Scientist: The target is the Streptomyces prevent-host-death protein: MSLRAAALRTALEHALDEPVHALAIPNGIRIQVPAPDNTDTGRWRAALAALRTADRWGSNDTTDAPEIWAVVQDEVNS

The starting binder is an antibody Fv: VH: QVQLQESGPGLVKPSQTLSLTCSFSGFSLSSVIIGVGWIRQPSGKGLEWLAHIGSRDKKGYNPSLKSRLTISKDTSKNQVSLKITSVTAADTAVYFCAHINRMTGSLRYWGQGTLVTVSS VL: DIQMTQSTSSLSASVGDRVTITCRASQSDSDYANWYQQKPGKAVKLLIYYTDNLFSGVPSRFSGSGSGTDYTLTISSLQQEDFATYFCQQFDGGTFTFGQGTKLEIK

This is the structural model for those sequences.
């Protein structure tokens, strides 16, 4: 897991106080965390600051178990 | 699959109360990340946010309209309702409801809208 | 109160053009923008959230950028189905504010 992905995982665990999972995908790492049932504006701002360091991020909020996700791509582009 | 559908009276007389209902499927208001909002658009004009509601009855209102607006929810029916009191011709618009991601403030899925005309 | 200004109300372009639509926030506190597409008779669609994140199902020819008060939506190669009205928007934690819209028309 790259340093960028590890830092993002740690920042999200801290901001959301939820277990954060890292999964290997073909071109990088997918990081995901359950959407917390209770959080405040400060925790949302901290989570967004962390998510902005990812290559892609979003939320899967169309299910009974919504989650926040991010993708950190492999840095090899040559 | 997320769907939202607005229903309303079509025609309302001035000074009456406009009542709108948003029925939705494919999500619930159980998560703090999710909300439902109301947006309106007068003919040929831009989009105006009216109100939103999330989990645990967290609510927000457009400050310029707040005294006339009441938003509420019925989570057992997957419905959100909006009331606008003392309507005038300026309230004639297409009214949309939309799914909100409360973390980013983005309106991810919108209904098709319902036209409400305020006329004598 | 944040105000979002789209200085161009309409823009003419041809299929295949690169198109840029701009949006300016009155304050820099919210440091992001969301972008929407509206066609007559169709539901409004989210295109870009949080400045530069492509929403699910949106074609990759759409992209967003910006920071502070200035934001742009770019269509890299305009398609026939892209002629629509485009709105920017911010949420400041309490209120939602839309730009007035930019209508993209066939040249």
């Amino acid at each position: 897991m790259s340093l960028r992905a590890a830092a993002l995982r740690t920042a999200l665990e801290h901001a959301l106080d939820e277990p954060v999972h890292a999964l290997a995908i073909p071109n990088g790492i997918r990081i995901q965390v359950p959407a917390p049932d209770n959080t405040d504006t400060g925790r949302w701002r901290a989570a967004l600051a962390a998510l902005r360091t990812a290559d892609r991020w979003g939320s899967n909020d169309t299910t009974d178990a919504p989650e926040i996700w991010a993708v950190v791509q492999d840095e090899v582009n040559s | 699959q997320v769907q939202l559908q607005e229903s309303g009276p079509g025609l309302v007389k001035p000074s009456q109360t406009l009542s709108l209902t948003c029925s939705f499927s494919g999500f619930s208001l159980s998560s703090v990340i999710i909300g439902v909002g109301w947006i309106r658009q007068p003919s040929g004009k831009g989009l105006e946010w009216l109100a939103h509601i999330g989990s645990r009855d967290k609510k927000g209102y457009n400050p310029s309209l707040k005294s006339r607006l009441t938003i509420s929810k019925d989570t057992s029916k997957n419905q959100v309702s909006l009331k606008i009191t003392s309507v005038t011709a300026a309230d004639t618009a297409v009214y949309f409801c939309a799914h909100i991601n409360r973390m980013t403030g983005s309106l991810r899925y919108w209904g098709q809208g319902t036209l409400v005309t305020v006329s004598s | 109160d944040i105000q979002m200004t789209q200085s161009t109300s309409s823009l003419s372009a041809s299929v295949g053009d690169r198109v840029t639509i701009t949006c300016r926030a009155s304050q820099s506190d919210s440091d992001y923008a969301n972008w929407y597409q509206q066609k007559p008779g169709k539901a409004v669609k989210l295109l870009i959230y949080y400045t530069d994140n492509l929403f699910s199902g949106v074609p990759s020819r759409f992209s967003g950028s910006g920071s502070g008060t200035d934001y742009t939506l770019t269509i890299s190669s305009l398609q026939q189905e892209d002629f629509a009205t485009y709105f920017c928007q911010q949420f400041d934690g309490g209120t939602f504010t839309f730009g007035q819209g930019t209508k993209l028309e066939i040249k």

Where do they meet?

Colleague: The site includes a target helix bearing Trp44, Leu48 and Arg52, strand residues Trp57, Ser59 and Ile68, and loops around Asp37 and Asp61. VH covers the loops and reaches the helix and strands, while VL sits by Leu48, Arg52 and Trp57. Binder residues carry a VH or VL label, all others belong to the target, and numbering runs sequentially along each chain. Every structure and every effect on binding here is computed rather than measured.

Scientist: Would VH p.Arg56Lys leave binding unaffected?

Colleague: No, predicted binding rises, and this mutant becomes the template, the design that subsequent mutations build on. At this CDR-H2 position, both arginine and lysine are positive and hydrogen-bond to the backbone of target Asp37, so the contacts don't explain the gain.

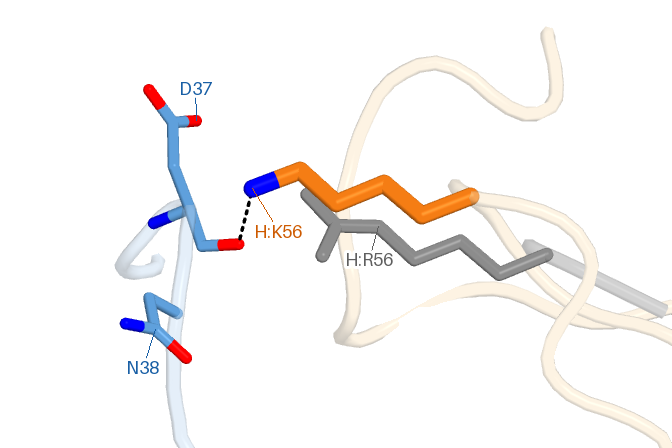
VH p.Arg56Lys is shown with the old side chain in gray, the new one in orange, and target Asp37 and Asn38 in blue. Only one of the repeated predictions is pictured each time, with dashes for its possible hydrogen bonds; the discussion ignores those that don't recur across predictions.

Scientist: Is VH p.Lys56Gly enhancing, neutral or detrimental for affinity?

Colleague: Detrimental, by prediction. Glycine loses the hydrogen bond to the Asp37 backbone and makes no lasting contact. Reaching that loop probably takes a long hydrogen-bond donor, so the template keeps lysine.

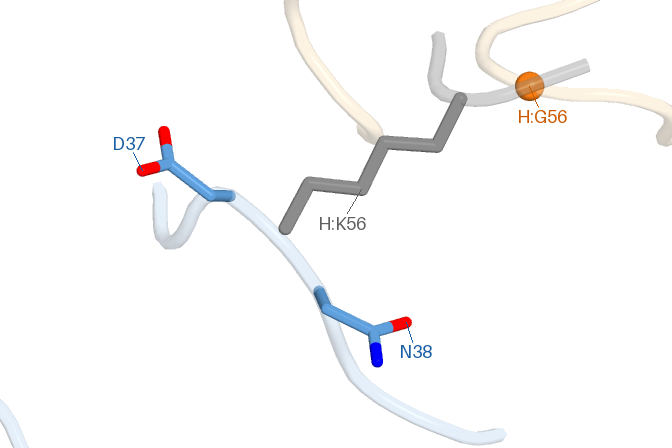
VH p.Lys56Gly is shown beside target Asp37 and Asn38.

Scientist: How would VH p.Asn101Thr change engagement with the target?

Colleague: It sharply weakens predicted engagement. In the template, this CDR-H3 asparagine hydrogen-bonds to Ser59 and Asp61, whereas the mutant cannot be placed reliably on the target. Threonine is polar too, but its shorter, branched side chain probably cannot bridge both partners.

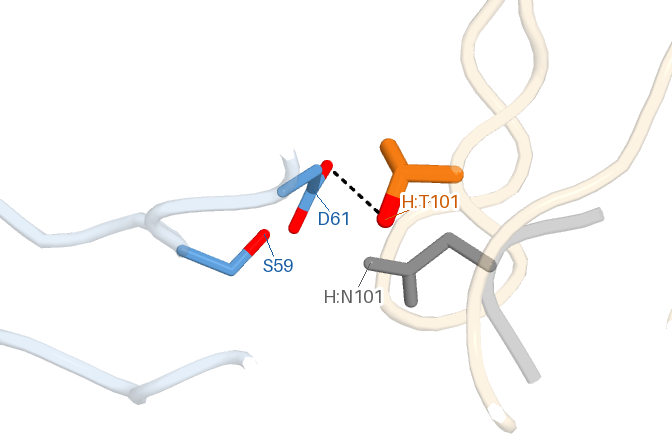
VH p.Asn101Thr appears with target Ser59 and Asp61.

Scientist: Is it true that VL p.Tyr50Met would leave binding as it is?

Colleague: No, binding is expected to drop steeply. This CDR-L2 tyrosine lies against Leu48, Arg52 and Trp57, and with methionine no dependable binding arrangement emerges. A flexible chain seems a poor substitute for a broad, rigid ring.

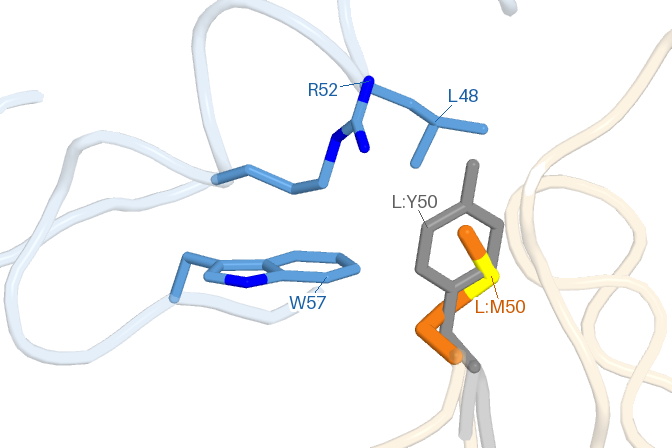
VL p.Tyr50Met is drawn with target Leu48, Arg52 and Trp57.

Scientist: How would you classify the effect of VL p.Asp92Glu on affinity?

Colleague: Neutral, as modelled. Neither acidic side chain holds a steady target contact from this CDR-L3 position. Elsewhere, VH Ile33 loses touch with Ile68 and VH Met103 with Leu51, at no evident cost. The template keeps aspartate.

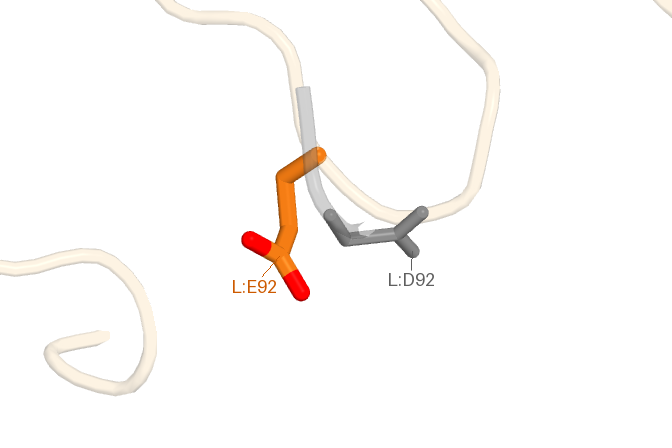
VL p.Asp92Glu is shown with no target residue near enough to draw.

Scientist: What would VH p.Ile33Thr do to engagement?

Colleague: It weakens computed engagement. The CDR-H1 isoleucine nestles among Ala35, Trp44, Pro66 and Ile68, while threonine only grazes that area. A smaller, polar side chain probably suits this hydrophobic patch less well, and a new contact between VH His99 and Asp61 does not make up for it.

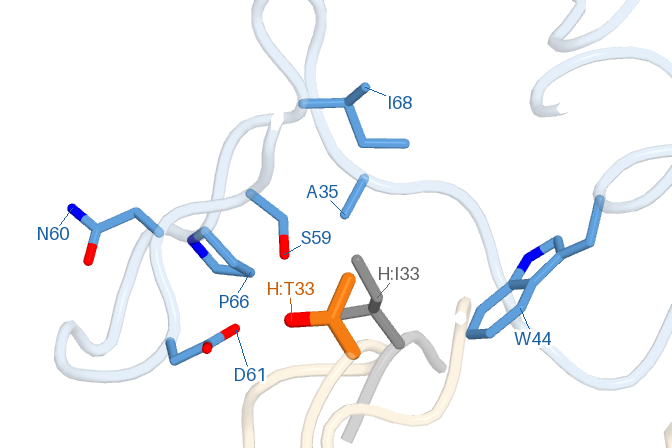
VH p.Ile33Thr appears among target residues including Ala35, Trp44, Pro66 and Ile68.

Scientist: Would binding be unaffected by VL p.Asn53Thr?

Colleague: No, predicted binding drops. The CDR-L2 asparagine rests against Trp57, which threonine hardly reaches. VH Ile33 also loses Ile68, and VH Arg108 loses its hydrogen bond to the Ser59 backbone, so the cost may extend beyond the mutated position.

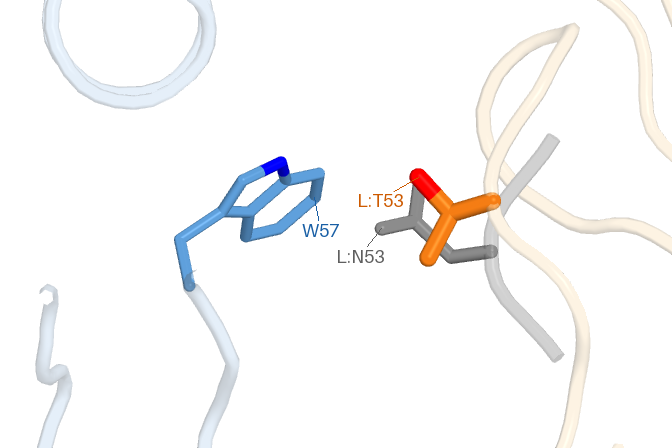
VL p.Asn53Thr is shown beside target Trp57.

Scientist: Is VH p.Asn101Lys enhancing, neutral or detrimental?

Colleague: Strongly detrimental to predicted affinity. The asparagine that bonds to Ser59 and Asp61 is gone, and the mutant's placement is uncertain. Lysine could in principle pair with Asp61, but this result and the threonine one suggest that the amide's size and geometry matter more than charge.

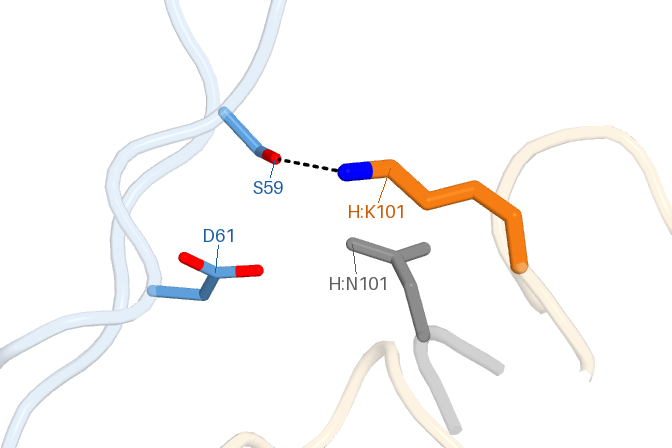
VH p.Asn101Lys is drawn with target Ser59 and Asp61.

Scientist: How would VH p.Tyr109Phe change engagement?

Colleague: It leaves modelled engagement essentially unchanged. Without its hydroxyl, this CDR-H3 residue no longer rests on Thr62. VH Lys56 gains a salt bridge with Asp37, while VH Ile33 loses Ile68. These shifts may be minor or may cancel, and the template keeps tyrosine.

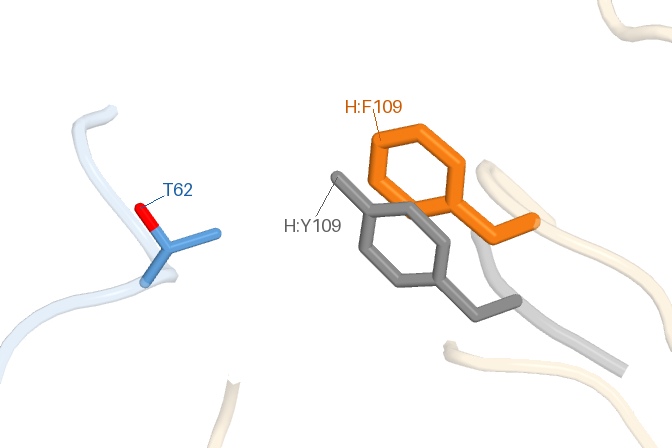
VH p.Tyr109Phe appears with target Thr62.

Scientist: Is it true that VH p.Val32Ser would leave binding unaffected?

Colleague: No, binding is predicted to rise, and this mutant becomes the template. In CDR-H1, valine leans on Asp37, whereas serine hydrogen-bonds to the Pro36 backbone. A small hydroxyl side chain plausibly suits the loop's exposed polar groups better. VH His99 also gains packing against Asp61 as VH Arg108 loses it.

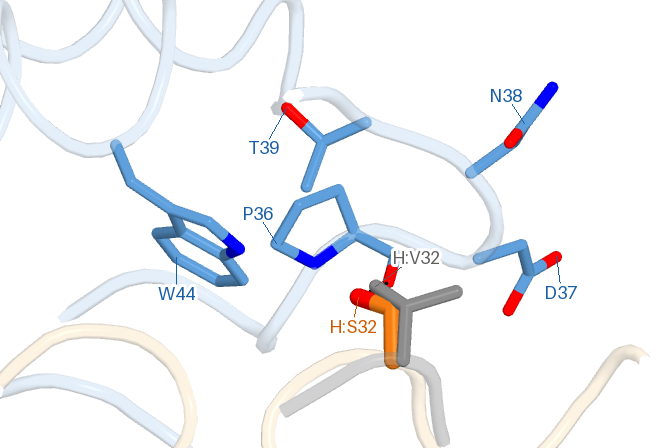
VH p.Val32Ser is shown with target Pro36, Asp37, Asn38, Thr39 and Trp44.

Scientist: How would you classify VH p.Ile34Val?

Colleague: Enhancing for computed affinity, so it joins the template. One carbon smaller, this CDR-H1 residue keeps Asp61 but gives up Pro66. Meanwhile VH Phe27 meets Thr62, and VH Lys58 hydrogen-bonds to Asn38 and the Thr39 backbone. Less bulk may let the neighboring loops settle closer.

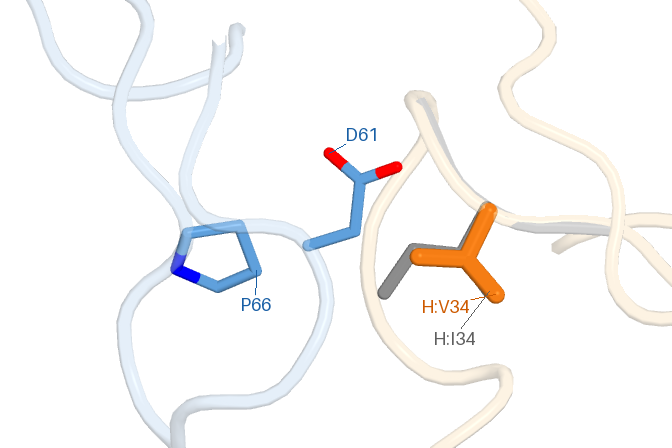
VH p.Ile34Val is drawn with target Asp61 and Pro66.

Scientist: What would VL p.Tyr49Val do to engagement?

Colleague: Predicted engagement stays about the same. This framework tyrosine lies against Trp57 and bonds to its backbone, while valine only brushes it. VH Lys58 also loses its bond to Asn38. Possibly in compensation, VL Asp52 forms a salt bridge with Arg52, and VL Asn53 takes over bonding to the Trp57 backbone. The template keeps tyrosine.

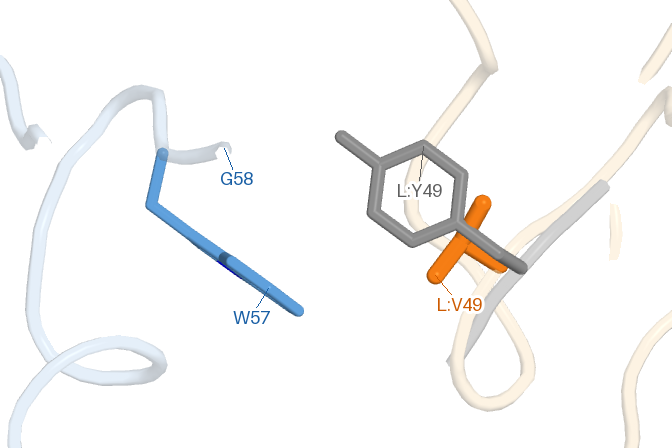
VL p.Tyr49Val appears beside target Trp57 and Gly58.

Scientist: Would VL p.Tyr50Leu leave binding unaffected?

Colleague: No, expected binding falls sharply. The template's tyrosine covers Leu48 and Trp57, and the leucine mutant finds no reliable fit. As with methionine, hydrophobicity alone seems insufficient, though neither mutant separates the ring's role from the hydroxyl's.

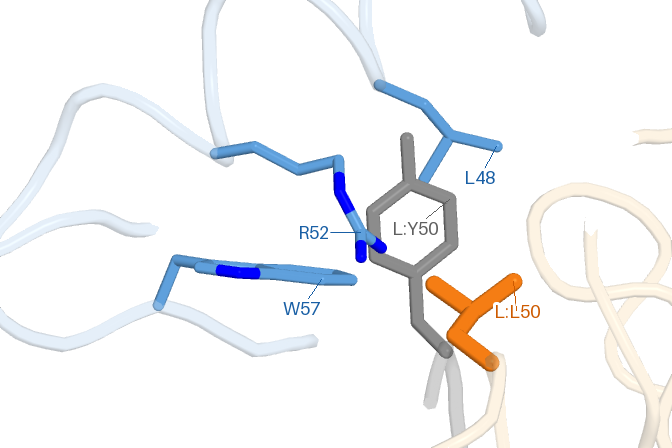
VL p.Tyr50Leu is shown with target Leu48, Arg52 and Trp57.

Scientist: Is VH p.Ser32Phe enhancing, neutral or detrimental?

Colleague: Strongly detrimental, by prediction. Phenylalanine presses against Thr39 and Trp44 but forfeits the Pro36 backbone bond. VH Lys58 loses its Thr39 bond, VH Ile33 loses Ile68, and VH Met103 trades Leu51 for Trp57. The ring probably displaces its neighbors, which would outweigh its new contacts.

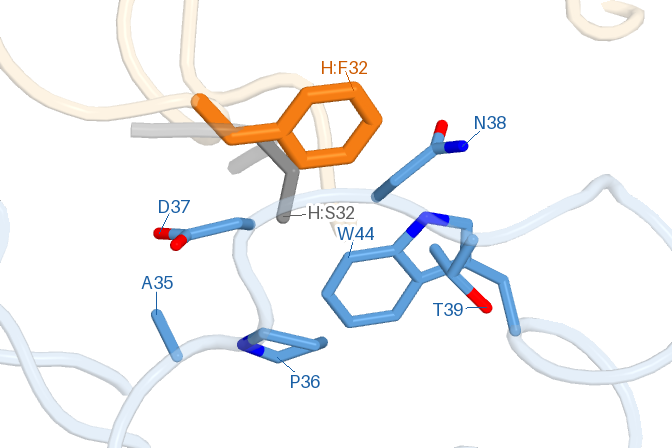
VH p.Ser32Phe appears among target residues including Pro36, Thr39 and Trp44.

Scientist: How would VH p.Ile33Ala change engagement?

Colleague: It greatly weakens modelled engagement. Isoleucine fills the space among Ala35, Trp44, Pro66 and Ile68, and with only a methyl group there, no trustworthy complex emerges. Together with threonine, this suggests that the patch needs nonpolar bulk.

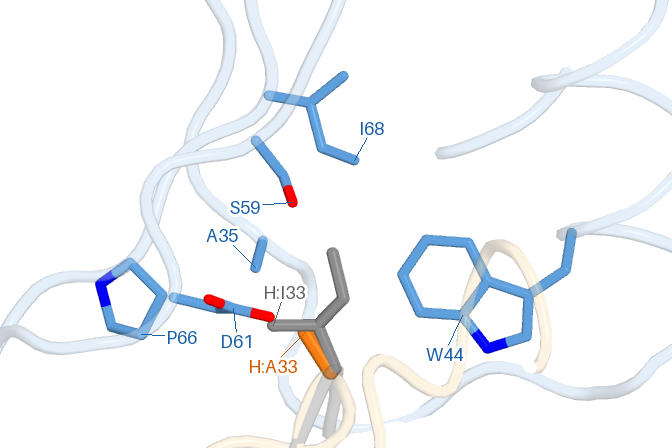
VH p.Ile33Ala is drawn with target residues including Ala35, Trp44, Pro66 and Ile68.

Scientist: Would binding stay the same with VH p.Phe27Asn?

Colleague: No, predicted binding drops steeply. The CDR-H1 phenylalanine rests on Thr62, while asparagine merely skims Thr62, Thr63 and Asp64. VH Ser32 gains contact with Asp37, but VH Lys58 loses its bonds to Asn38 and Thr39, and VH Ile33 loses Ile68. The ring may also support the shape of its own loop.

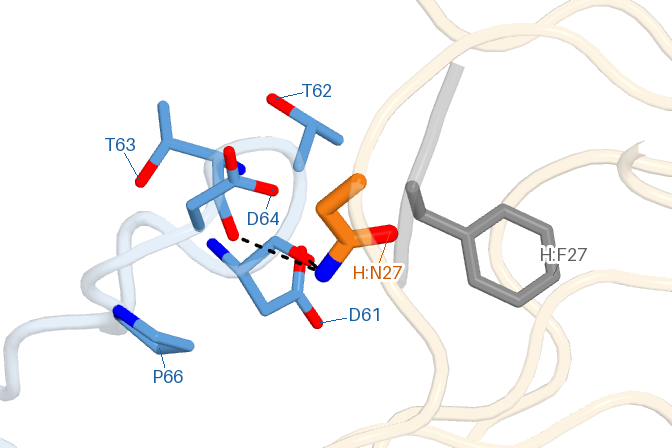
VH p.Phe27Asn is shown with target residues including Thr62, Thr63 and Asp64.

Scientist: How would you classify VL p.Asn53Ala?

Colleague: Detrimental to computed affinity. Alanine loses asparagine's contact with Trp57, and the hydrogen bonds from VL Tyr49 to the Trp57 backbone and from VH Lys58 to Asn38 disappear. Like threonine, it is probably too short to sit well against the tryptophan.

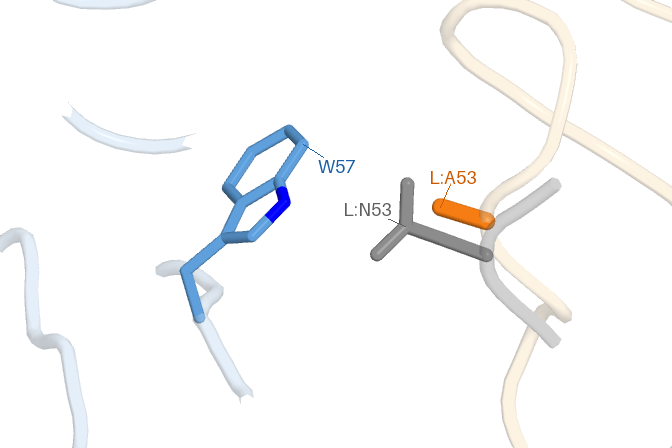
VL p.Asn53Ala appears beside target Trp57.

Scientist: Which design ranks best overall?

Colleague: The template carrying VH p.Arg56Lys, p.Val32Ser and p.Ile34Val. Its predicted binding is far better than the start's, with moderate confidence in the modelled interface. Its sequence is: VH: QVQLQESGPGLVKPSQTLSLTCSFSGFSLSSSIVGVGWIRQPSGKGLEWLAHIGSKDKKGYNPSLKSRLTISKDTSKNQVSLKITSVTAADTAVYFCAHINRMTGSLRYWGQGTLVTVSS VL: DIQMTQSTSSLSASVGDRVTITCRASQSDSDYANWYQQKPGKAVKLLIYYTDNLFSGVPSRFSGSGSGTDYTLTISSLQQEDFATYFCQQFDGGTFTFGQGTKLEIK

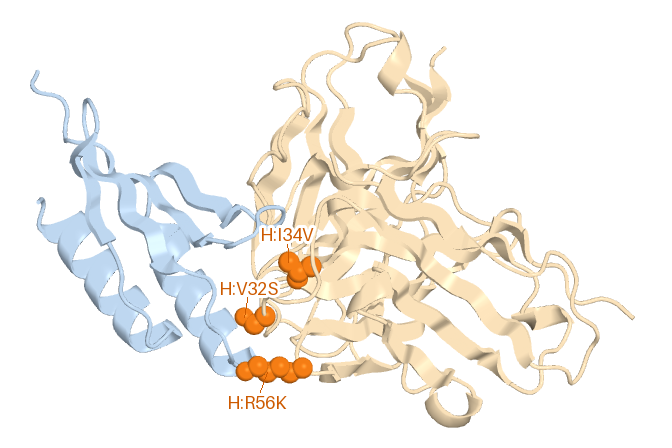
The whole final complex is shown with the target in pale blue, the binder in pale orange, and side chains that differ from the start as orange spheres.

Scientist: What does this target want from a binder?

Colleague: The predictions favor nonpolar bulk at VH Ile33 for the patch around Trp44, and aromatic rings at VL Tyr50, against Leu48 and Trp57, and at VH Phe27, against Thr62. They favor amides at VH Asn101, bridging Ser59 and Asp61, and at VL Asn53, beside Trp57. Along the target's loops, they prefer a small hydroxyl at VH Ser32, compact VH Val34 and long, positive VH Lys56. VH Met103 adds hydrophobic packing and VH Arg108 a salt bridge with Asp61, though no mutant tests either.

The tolerated mutations are at VL Tyr49, VL Asp92 and VH Tyr109. The predictions argue against a bulky ring in place of VH Ser32, shrinking VH Ile33 or VL Asn53, stripping the side chain from VH Lys56, or replacing the ring of VH Phe27 or VL Tyr50. Even polar substitutes for VH Asn101 fare poorly, which suggests that this site wants matching shape as well as matching chemistry.